Interviewer: The target is a bacterial GAF domain-containing protein, and the binder is a nanobody of 125 residues, numbered sequentially along its chain.

Target: MIAPPAATETKRLKVLWQYEVLDTVPEEVFDDLTELAATICEAPMALISLVDENRQWFKSKIGLTISETSRGHSFCAYAITQPGLFIVPDATLDPRFASSPMVVSEPKIRFYAGAPLITPDGHALGTLCVLDKVARQLGPNQREALRILAHHVVSQLELRRRSRELNNARQKNRHLQHQLSQLRAELAAAHDQLAKRAPRVCPQSPGRRKKRGQT

Starting design: QVQLQESGGGLVQPGGSLRLSCAASGLTHIPYRMGWFRQAPGKEREFVAMIRRVTDYKDYADSVKGRFTISRDNGKNTVYLQMDSLKPEDTAVYYCAATYSLFRSYRSESSVSSWGQGTQVTVSS

Here is the predicted structure of the unmutated complex.
């Protein structure tokens, strides 16, 4: 297996981490897409898998109880290195996966199909995938559905990130408005102190009127 | 035709605990969601908690968050509601609910496809 250049992988990981999605609780919008993928593809297992530096981590999962695996020799890690769907009709006949723990031991995976999660700027974060314990294929409508649903997973990640960024900006705005209100109160108090003095026609001593701020 | 049967209701003192169960039978199709609504006297039925049947997502009404825990045992086709730190305002008839549609908010009772008969929970005041 040819690893991507270190600079390309470093940039991909920085983009992944900007979504702040790793190690977060389940969210229904992602579970909806995963369950639709499983239903349409008639598969007992489906995942939204994100490929981190040393692991793949599952934002959504059906048919598995584990939340992550090591990245090495995972189907998803291979899938993100190429464009388009990555399909393994029978993992026992594929030298890349035949000795994989998930193939030789429970859940004894035989079939994998994954659609890469491609960001608008072209980085593959992971896959929306379906898996089966029997060797098989996907029909054309199932393949197209998997591609479409993967696109919507990315759209949900984009919406999620934008919503968080908006909330952060609103919080910063509220903080700045509070600071402005405090500064306005301080200015009003200083102005009130200056107004309690008799106006001068001509300064008699340069330092006599020295107070907070300037006039 | 799915049938939902609740159990575990009863009378308890404030601060006490109860565990509700909802067993589903007659399933020809696994619902996307199962959960609980409740109806206090003179009030409308309100959302309490929901769990997805095949994924990990679950949610709670704000009024019960941190006190109630929803869980499932798919081998028994059963959903549980563990209710801790009960308050008098938790007094209500609790209804098990199943939903077969992803197109409606699970917090609305209009999304519910099947209801149980209800079980009374009374927290003495």
């Amino acid at each position: 297996m040819i690893a991507p250049p270190a600079a390309t992988e470093t940039k991909r990981l920085k983009v992944l981490w900007q979504y702040e999605v790793l190690d977060t609780v389940p969210e229904e919008v992602f579970d909806d897409l995963t369950e639709l993928a499983a239903t349409i593809c008639e598969a007992p297992m489906a995942l939204i898998s994100l490929v981190d530096e040393n692991r793949q981590w599952f934002k959504s999962k059906i048919g598995l109880t584990i939340s992550e695996t090591s990245r090495g020799h995972s189907f998803c890690a291979y899938a993100i290195t190429q464009p388009g769907l990555f399909i393994v009709p029978d993992a026992t006949l594929d030298p890349r996966f035949a000795s994989s723990p998930m193939v030789v031991s429970e859940p004894k995976i035989r079939f994998y199909a994954g659609a890469p999660l491609i960001t608008p700027d072209g980085h593959a974060l992971g896959t929306l995938c379906v898996l089966d314990k029997v060797a098989r294929q996907l029909g054309p409508n199932q393949r197209e559905a998997l591609r479409i649903l993967a696109h919507h997973v990315v759209s949900q990640l984009e919406l999620r990130r934008r919503s968080r960024e908006l909330n952060n900006a609103r919080q910063k705005n509220r903080h700045l408005q509070h600071q402005l209100s405090q500064l306005r109160a301080e200015l009003a108090a200083a102005h009130d102190q200056l107004a309690k003095r008799a106006p001068r026609v001509c300064p008699q001593s340069p330092g006599r009127r020295k107070k907070r701020g300037q006039t | 035709q799915v049938q939902l049967q609740e159990s575990g209701g009863g009378l308890v003192q404030p601060g006490g605990s109860l565990r509700l169960s909802c067993a589903a039978s007659g399933l020809t199709h696994i619902p996307y969601r199962m959960g609980w609504f409740r109806q206090a006297p003179g009030k409308e039925r309100e959302f309490v908690a929901m769990i997805r049947r095949v994924t990990d997502y679950k949610d709670y009404a704000d009024s019960v968050k941190g006190r109630f825990t929803i869980s499932r045992d798919n081998g028994k086709n059963t959903v549980y509601l563990q209710m801790d730190s009960l308050k008098p305002e938790d007094t209500a008839v609790y209804y098990c609910a199943a939903t077969y549609s992803l197109f409606r908010s699970y917090r609305s009772e209009s999304s519910v496809s099947s209801w149980g008969q209800g079980t009374q929970v009374t927290v003495s005041s």

How does the nanobody sit?

Designer: Every structure and change in binding here is a prediction, with nothing measured. The nanobody covers an acidic, largely helical patch. In its CDR2, R52 forms salt bridges with target E28, D32 and E35, while residues 54 to 57 spread across target P26, E27, E28, D31, E35, K61 and I62. In CDR1, Y32 rests on target E35 and R33 pairs with E28. In CDR3, L102 meets target L36 and Y106 meets E28.

Interviewer: We compare each step with the baseline, the best design so far, and substitutions always refer to the binder. D56G removes an aspartate that lies against target P26 and pairs with K61. What happens?

Designer: Predicted binding is much weaker, and the nanobody has no reliable placement. Glycine cannot pair with the lysine, and it probably loosens CDR2 as well.

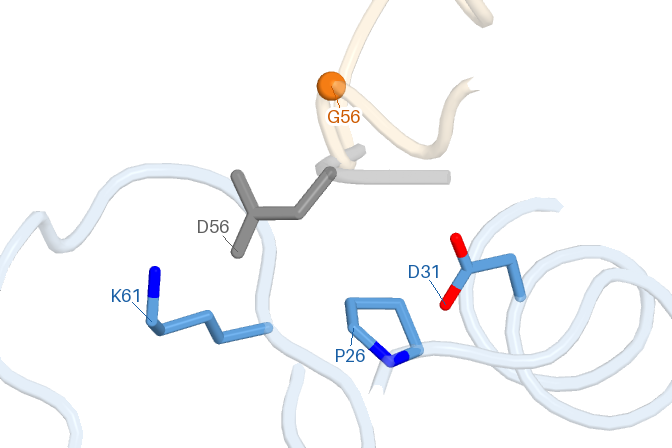
D56G overlaid on the baseline pose near target P26, D31 and K61, with the old side chain gray, the new one orange and target residues blue. Only one of the repeated predictions is pictured each time, with dashes for its possible hydrogen bonds; only those that persist from model to model count as bonds in the text.

Interviewer: What about T55S? That threonine hydrogen-bonds to target D31 and nestles against D31 and I62.

Designer: The calculation strongly disfavors it and leaves the binding mode uncertain. Serine keeps a hydroxyl but lacks the methyl, which may fill space near I62 or hold the hydroxyl in position.

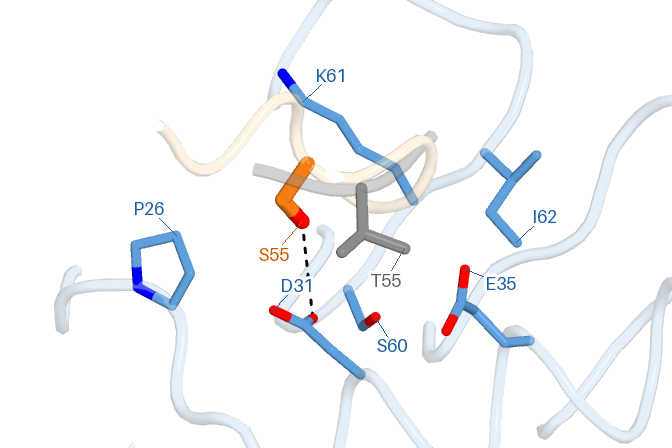
T55S with target P26, D31, E35, S60, K61 and I62.

Interviewer: Next is R33K+K58I+T99A+S101L. R33 pairs with target E28, while the others, in CDR2 and CDR3, have no consistent contact.

Designer: Predicted binding is much stronger, and this becomes the baseline. K33 keeps the salt bridge, and the other new residues stay off the target. Binder R52 now touches D31, D56 makes a backbone hydrogen bond to D31, and L102 reaches E35, though Y106 leaves E28. The loops may be settling differently, but no single substitution can take the credit.

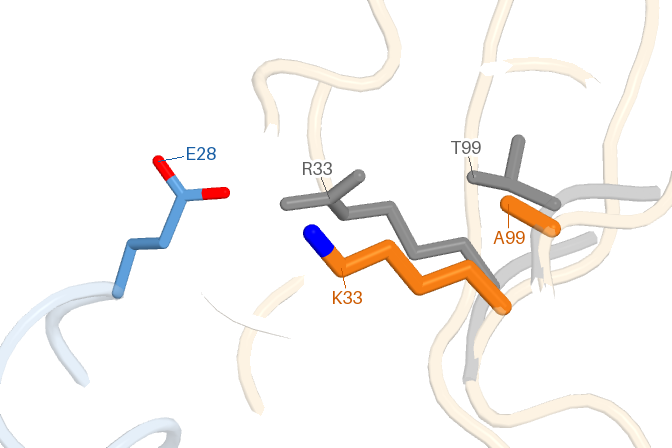
R33K and T99A with target E28.

Interviewer: Y57K replaces a ring that lies along target P26, E27 and E28, at a position that also makes a backbone hydrogen bond to D31. Does lysine suit it?

Designer: It is heavily disfavored by the calculation, with no dependable pose. Positive charge looks attractive among these acids, but a flexible chain probably cannot replace tyrosine's broad, flat surface.

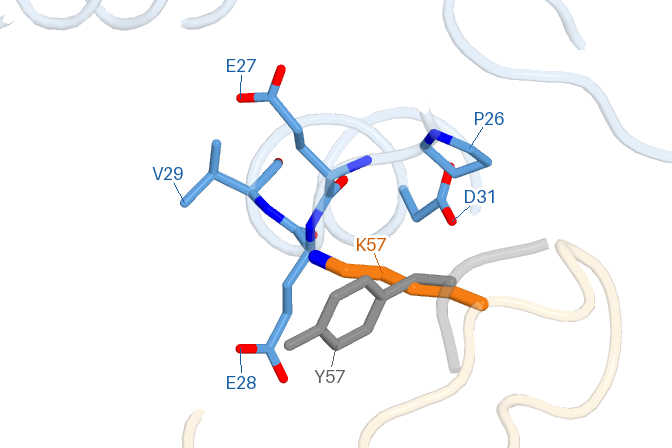
Y57K overlaid on the baseline pose near target P26, E27, E28, V29 and D31.

Interviewer: And K33R+Y57W? That restores arginine opposite target E28 and puts a larger ring where tyrosine covers P26 to E28.

Designer: Binding is predicted to be far weaker, and the complex is poorly defined. The starting design docks with R33, so tryptophan's bulk is the likelier problem, although the pair doesn't isolate it.

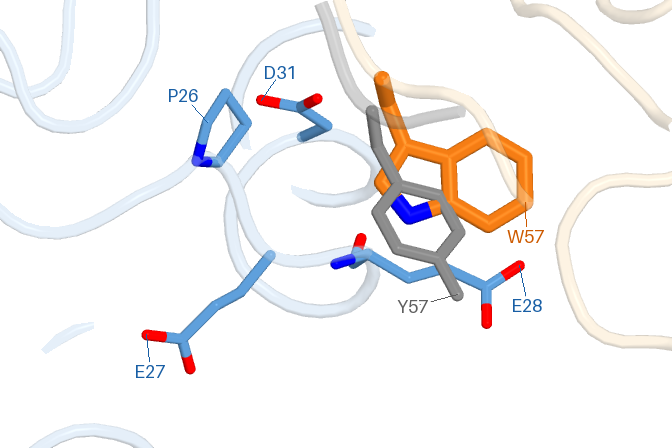
Y57W overlaid on the baseline pose near target P26, E27, E28 and D31.

Interviewer: In this baseline, binder Y32 hydrogen-bonds to target T39, and V54 sits against E35 and I62. How does Y32H+V54D fare?

Designer: The calculation goes sharply against it and finds no convincing arrangement. Aspartate would put negative charge beside a glutamate and a hydrophobic side chain, and the shorter histidine may not reach T39. Either could matter.

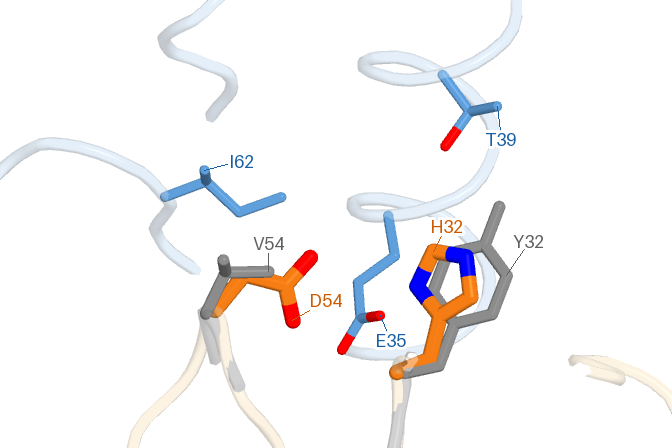
V54D and Y32H overlaid on the baseline pose near target E35, T39 and I62.

Interviewer: V54L+V112I enlarges that same valine next to target E35 and I62, along with a CDR3 valine that has no regular contact.

Designer: This is favored by the calculation, and both substitutions carry forward. L54 touches I62 but no longer E35, and I112 stays clear. Binder Y57 gains contact with D31, while K33 loses its salt bridge and L102 leaves L36. Leucine may fit I62 better, but the contacts don't clearly explain the gain, and I112 could contribute indirectly.

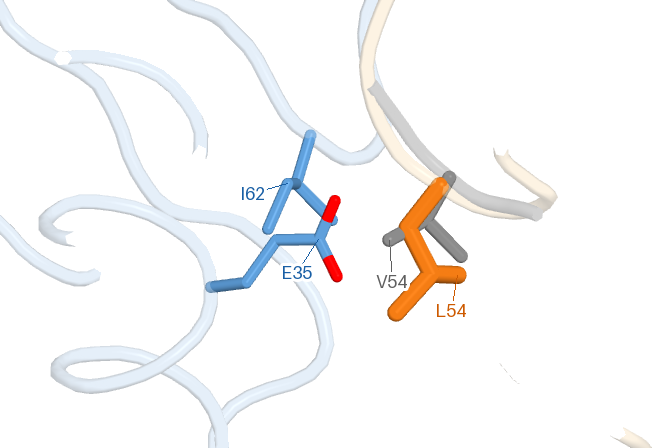
V54L with target E35 and I62.

Interviewer: Now K33 only grazes target E28, and L54 leans on I62. What does K33L+L54I do?

Designer: It makes predicted binding much weaker, with no trustworthy pose. Position 33 loses its positive charge near an acidic patch, and isoleucine branches closer to the backbone than leucine. Valine does too and still docks, so branching alone seems an unlikely explanation.

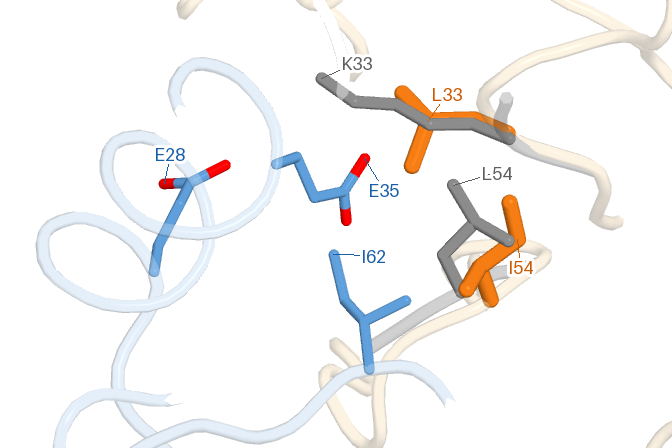
L54I and K33L overlaid on the baseline pose near target E28, E35 and I62.

Interviewer: Consider H29P+D56G+Y57R+F103V. H29 in CDR1 has no stable contact. D56 meets target P26, D31 and K61, Y57 spans P26 to E28 plus D31, and F103 in CDR3 covers D32 and L36.

Designer: It is strongly disfavored by the calculation, and the nanobody shifts. P29 and G56 have no lasting contacts, R57 keeps only P26, and V103 just brushes E28. Binder Y32 bonds to T39, K33 pairs with E28 and L54 touches E35, but these apparently cannot make up for losing two rings and the K61 salt bridge.

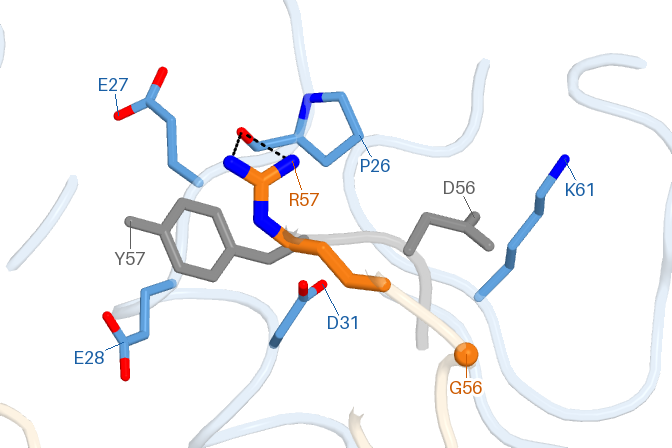
Y57R and D56G with target P26, E27, E28, D31 and K61.

Interviewer: What of Y32T+Y57R? Y32 currently skims target E35 and T39, and Y57 has its contacts from P26 to E28 and with D31.

Designer: Predicted binding comes out much weaker. T32 only skims E35. R57 lies along P26 to E28 and even forms a salt bridge with E28, but loses D31. Elsewhere K33 pairs with E28, R52 bonds to the D31 backbone and L54 reaches E35, while T55 loses E35 and D56 loses P26. Extra charge pairing seems not to repay a disturbed CDR2 fit, though T32 may share the blame.

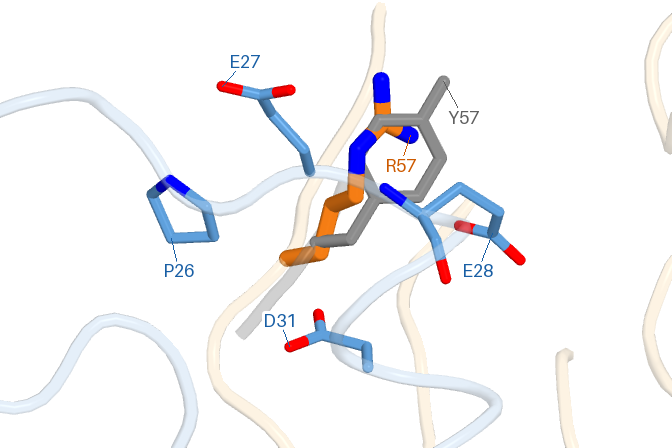
Y57R with target P26, E27, E28 and D31.

Interviewer: K33S+R52S+L54F+Y57P changes the lysine near target E28, the arginine bridging E28, D32 and E35, the leucine on I62 and the tyrosine along P26 to E28.

Designer: The calculation disfavors that by a wide margin and cannot settle on a pose. The serines remove positive charges facing the acids, and proline may distort the backbone that bonds to D31. Their effects can't be separated from that of F54.

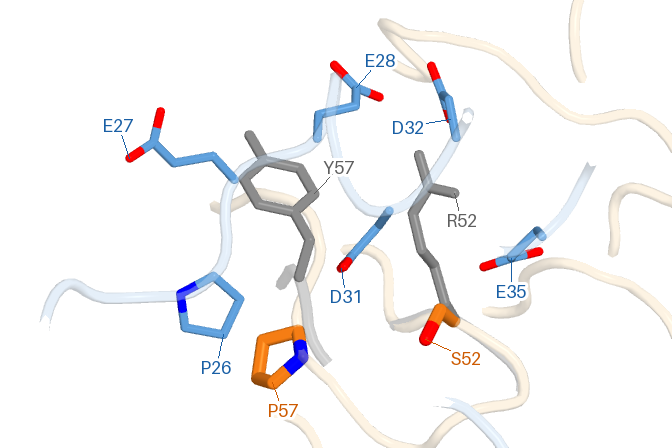
Y57P and R52S overlaid on the baseline pose near target P26, E27, E28, D31, D32 and E35.

Interviewer: R52Q+L54Y+T55P+Y57S stays within CDR2. Besides those same contacts at 52, 54 and 57, it involves T55, which now hydrogen-bonds to target D31 and E35 and touches I62.

Designer: Much weaker binding is predicted, and the docking is unresolved. Glutamine cannot form salt bridges, proline has no hydroxyl, and serine offers little surface. Any of these losses could undermine the loop, as could the bulk of Y54.

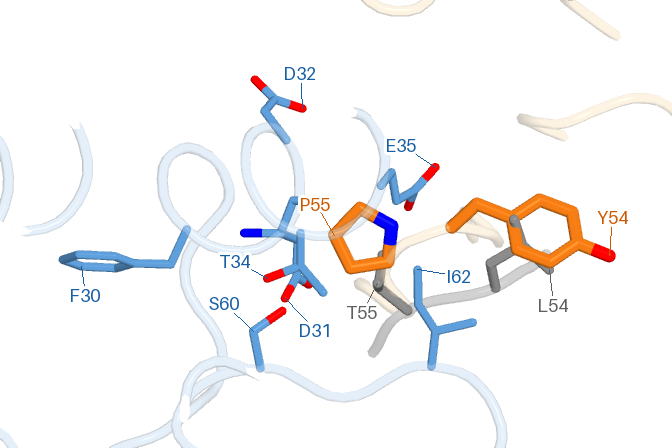
T55P and L54Y overlaid on the baseline pose near target F30, D31, D32, T34, E35, S60 and I62.

Interviewer: How about R52L+L54F+D56R+Y57F? The old residues supply the salt bridges to the acids, the contact with target I62, the pairing with K61 and the cover over P26 to E28.

Designer: This is heavily disfavored by the calculation, and no credible complex emerges. Leucine leaves the acids without their arginine, and R56 would face the like-charged K61. In such company, we learn little about either phenylalanine.

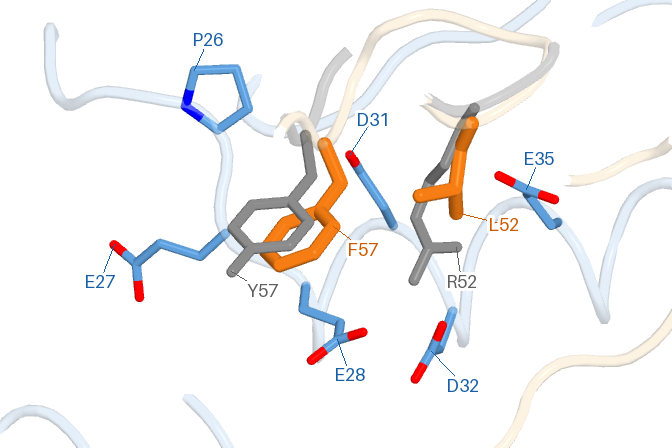
Y57F and R52L overlaid on the baseline pose near target P26, E27, E28, D31, D32 and E35.

Interviewer: Y32F+R52K+T55S+F103W keeps each residue in its chemical family. Y32 lightly meets target E35 and T39, R52 bridges the acids, T55 bonds to D31 and E35, and F103 rests on D32 and L36.

Designer: Predicted binding is far weaker, with the placement in doubt. T55S is already costly alone in the starting design. Lysine also lacks arginine's broad, forked tip for reaching several carboxylates, though its share is unknown.

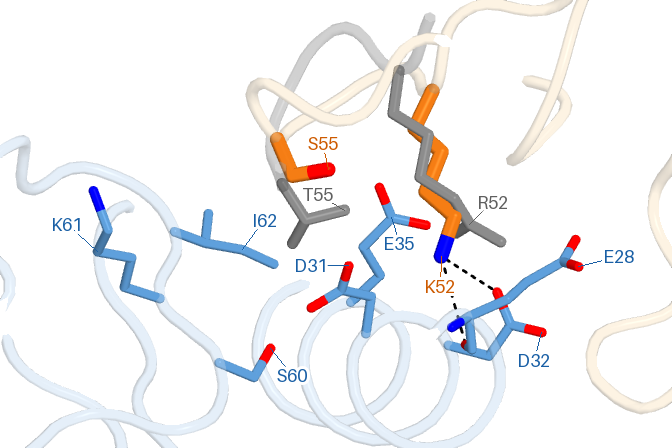
R52K and T55S with target E28, D31, D32, E35, S60, K61 and I62.

Interviewer: Then K33H+L54S+L102Y+F103L. K33 is just within reach of target E28, L54 touches I62, L102 touches E35, and F103 lies over D32 and L36.

Designer: The calculation strongly disfavors the set and gives no firm orientation. Serine gives up hydrophobic surface at I62, histidine is mostly uncharged, and the CDR3 pair changes shape against the helix. Each is a plausible cause.

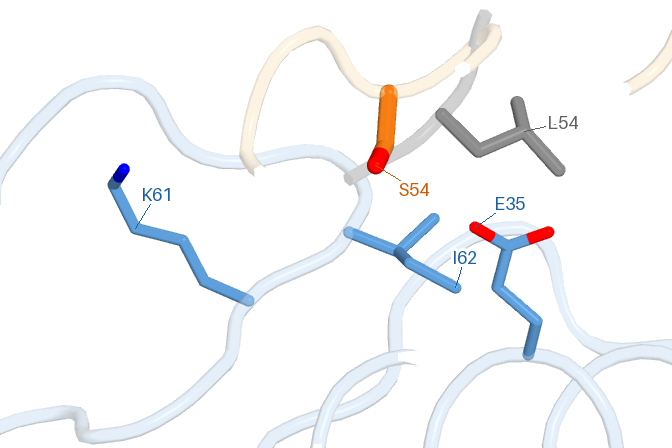
L54S overlaid on the baseline pose near target E35, K61 and I62.

Interviewer: S108D changes a CDR3 serine with no persistent target contact. Does it register?

Designer: Yes, predicted binding is stronger, and it joins the baseline. D108 also stays off the target. Binder Y32 now rests on E35 and bonds to T39, and K33 regains its E28 salt bridge, while Y57 keeps only its backbone bond at D31. The effect looks indirect, perhaps through the shape of CDR3.

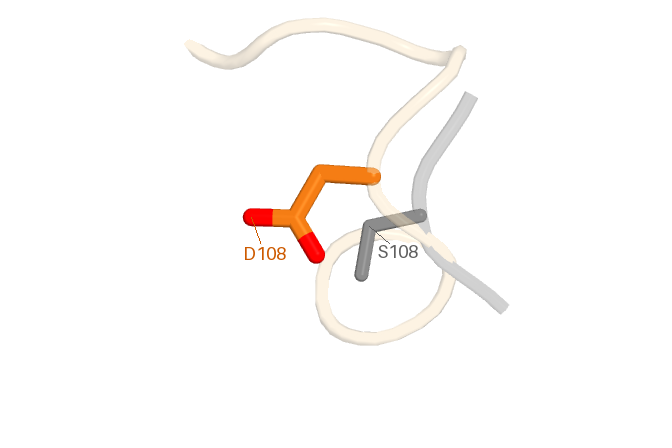
S108D, with no target residue close enough to be drawn.

Interviewer: Y32F+L102I alters that tyrosine on target E35 and T39, and the leucine that now spans D32, E35 and L36.

Designer: Binding is predicted to be much weaker. F32 only brushes E35 and T39, having no hydroxyl for the hydrogen bond. I102 keeps D32 and L36 but loses E35. Both loosen the hold on the helix, which probably explains the result.

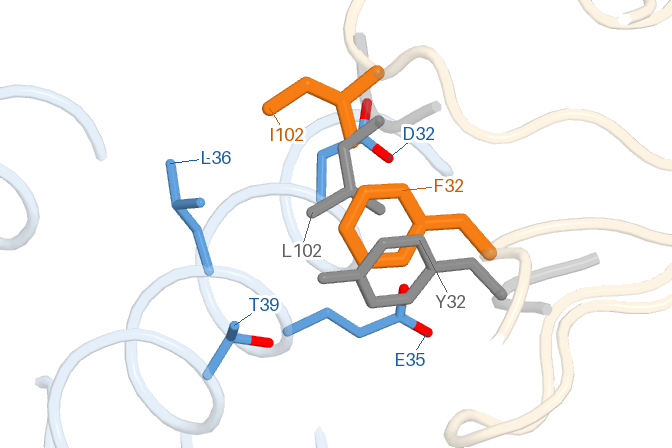
L102I and Y32F with target D32, E35, L36 and T39.

Interviewer: And T55L? The threonine hydrogen-bonds to target D31 and E35 and fits against both and I62.

Designer: It is strongly disfavored by the calculation, and the pose becomes uncertain. Leucine lacks the hydroxyl and may crowd the site. Taken with the serine result, this suggests the position needs both threonine's polarity and its shape.

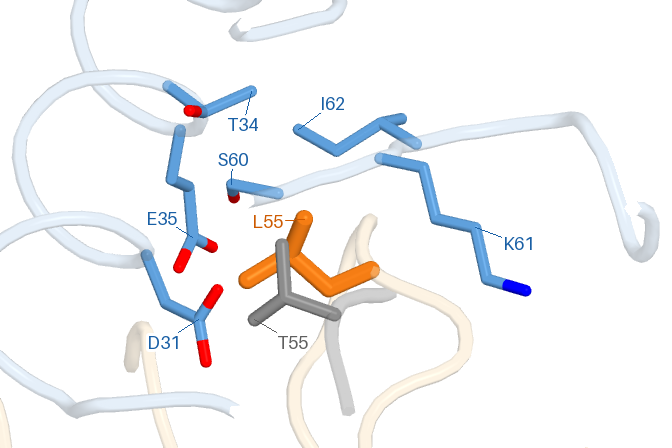
T55L with target D31, T34, E35, S60, K61 and I62.

Interviewer: Which design comes out best overall?

Designer: The one carrying R33K+V54L+K58I+T99A+S101L+S108D+V112I. Its predicted binding is much stronger than the starting design's, and its interface is modelled with confidence.

Final design: QVQLQESGGGLVQPGGSLRLSCAASGLTHIPYKMGWFRQAPGKEREFVAMIRRLTDYIDYADSVKGRFTISRDNGKNTVYLQMDSLKPEDTAVYYCAAAYLLFRSYRDESSISSWGQGTQVTVSS

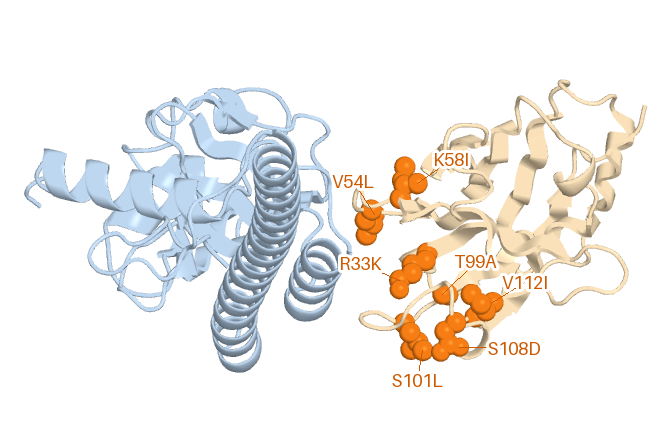
The whole final complex, with the target pale blue, the binder pale orange and side chains that differ from the start as orange spheres.

Interviewer: So what does this target want from a binder?

Designer: The predictions favor a closely fitted CDR2. That means arginine at 52 for target E28, D32 and E35, a medium aliphatic residue such as leucine at 54 for I62, threonine at 55 for D31 and E35, aspartate at 56 for K61, and tyrosine at 57 along P26 to E28. Around it, they favor binder Y32 bonding to target T39, K33 pairing with E28, and hydrophobic L102 and F103 covering the helix around D32 and L36. The evidence is most direct at 55, 56 and 57, where single substitutions are disfavored, while the other contact positions change only in groups.

The favored steps keep the chemistry of the contacts and include substitutions away from the interface. The predictions argue against resizing T55, stripping the D56 side chain, or trading the Y57 ring for a positive charge just because the target is acidic.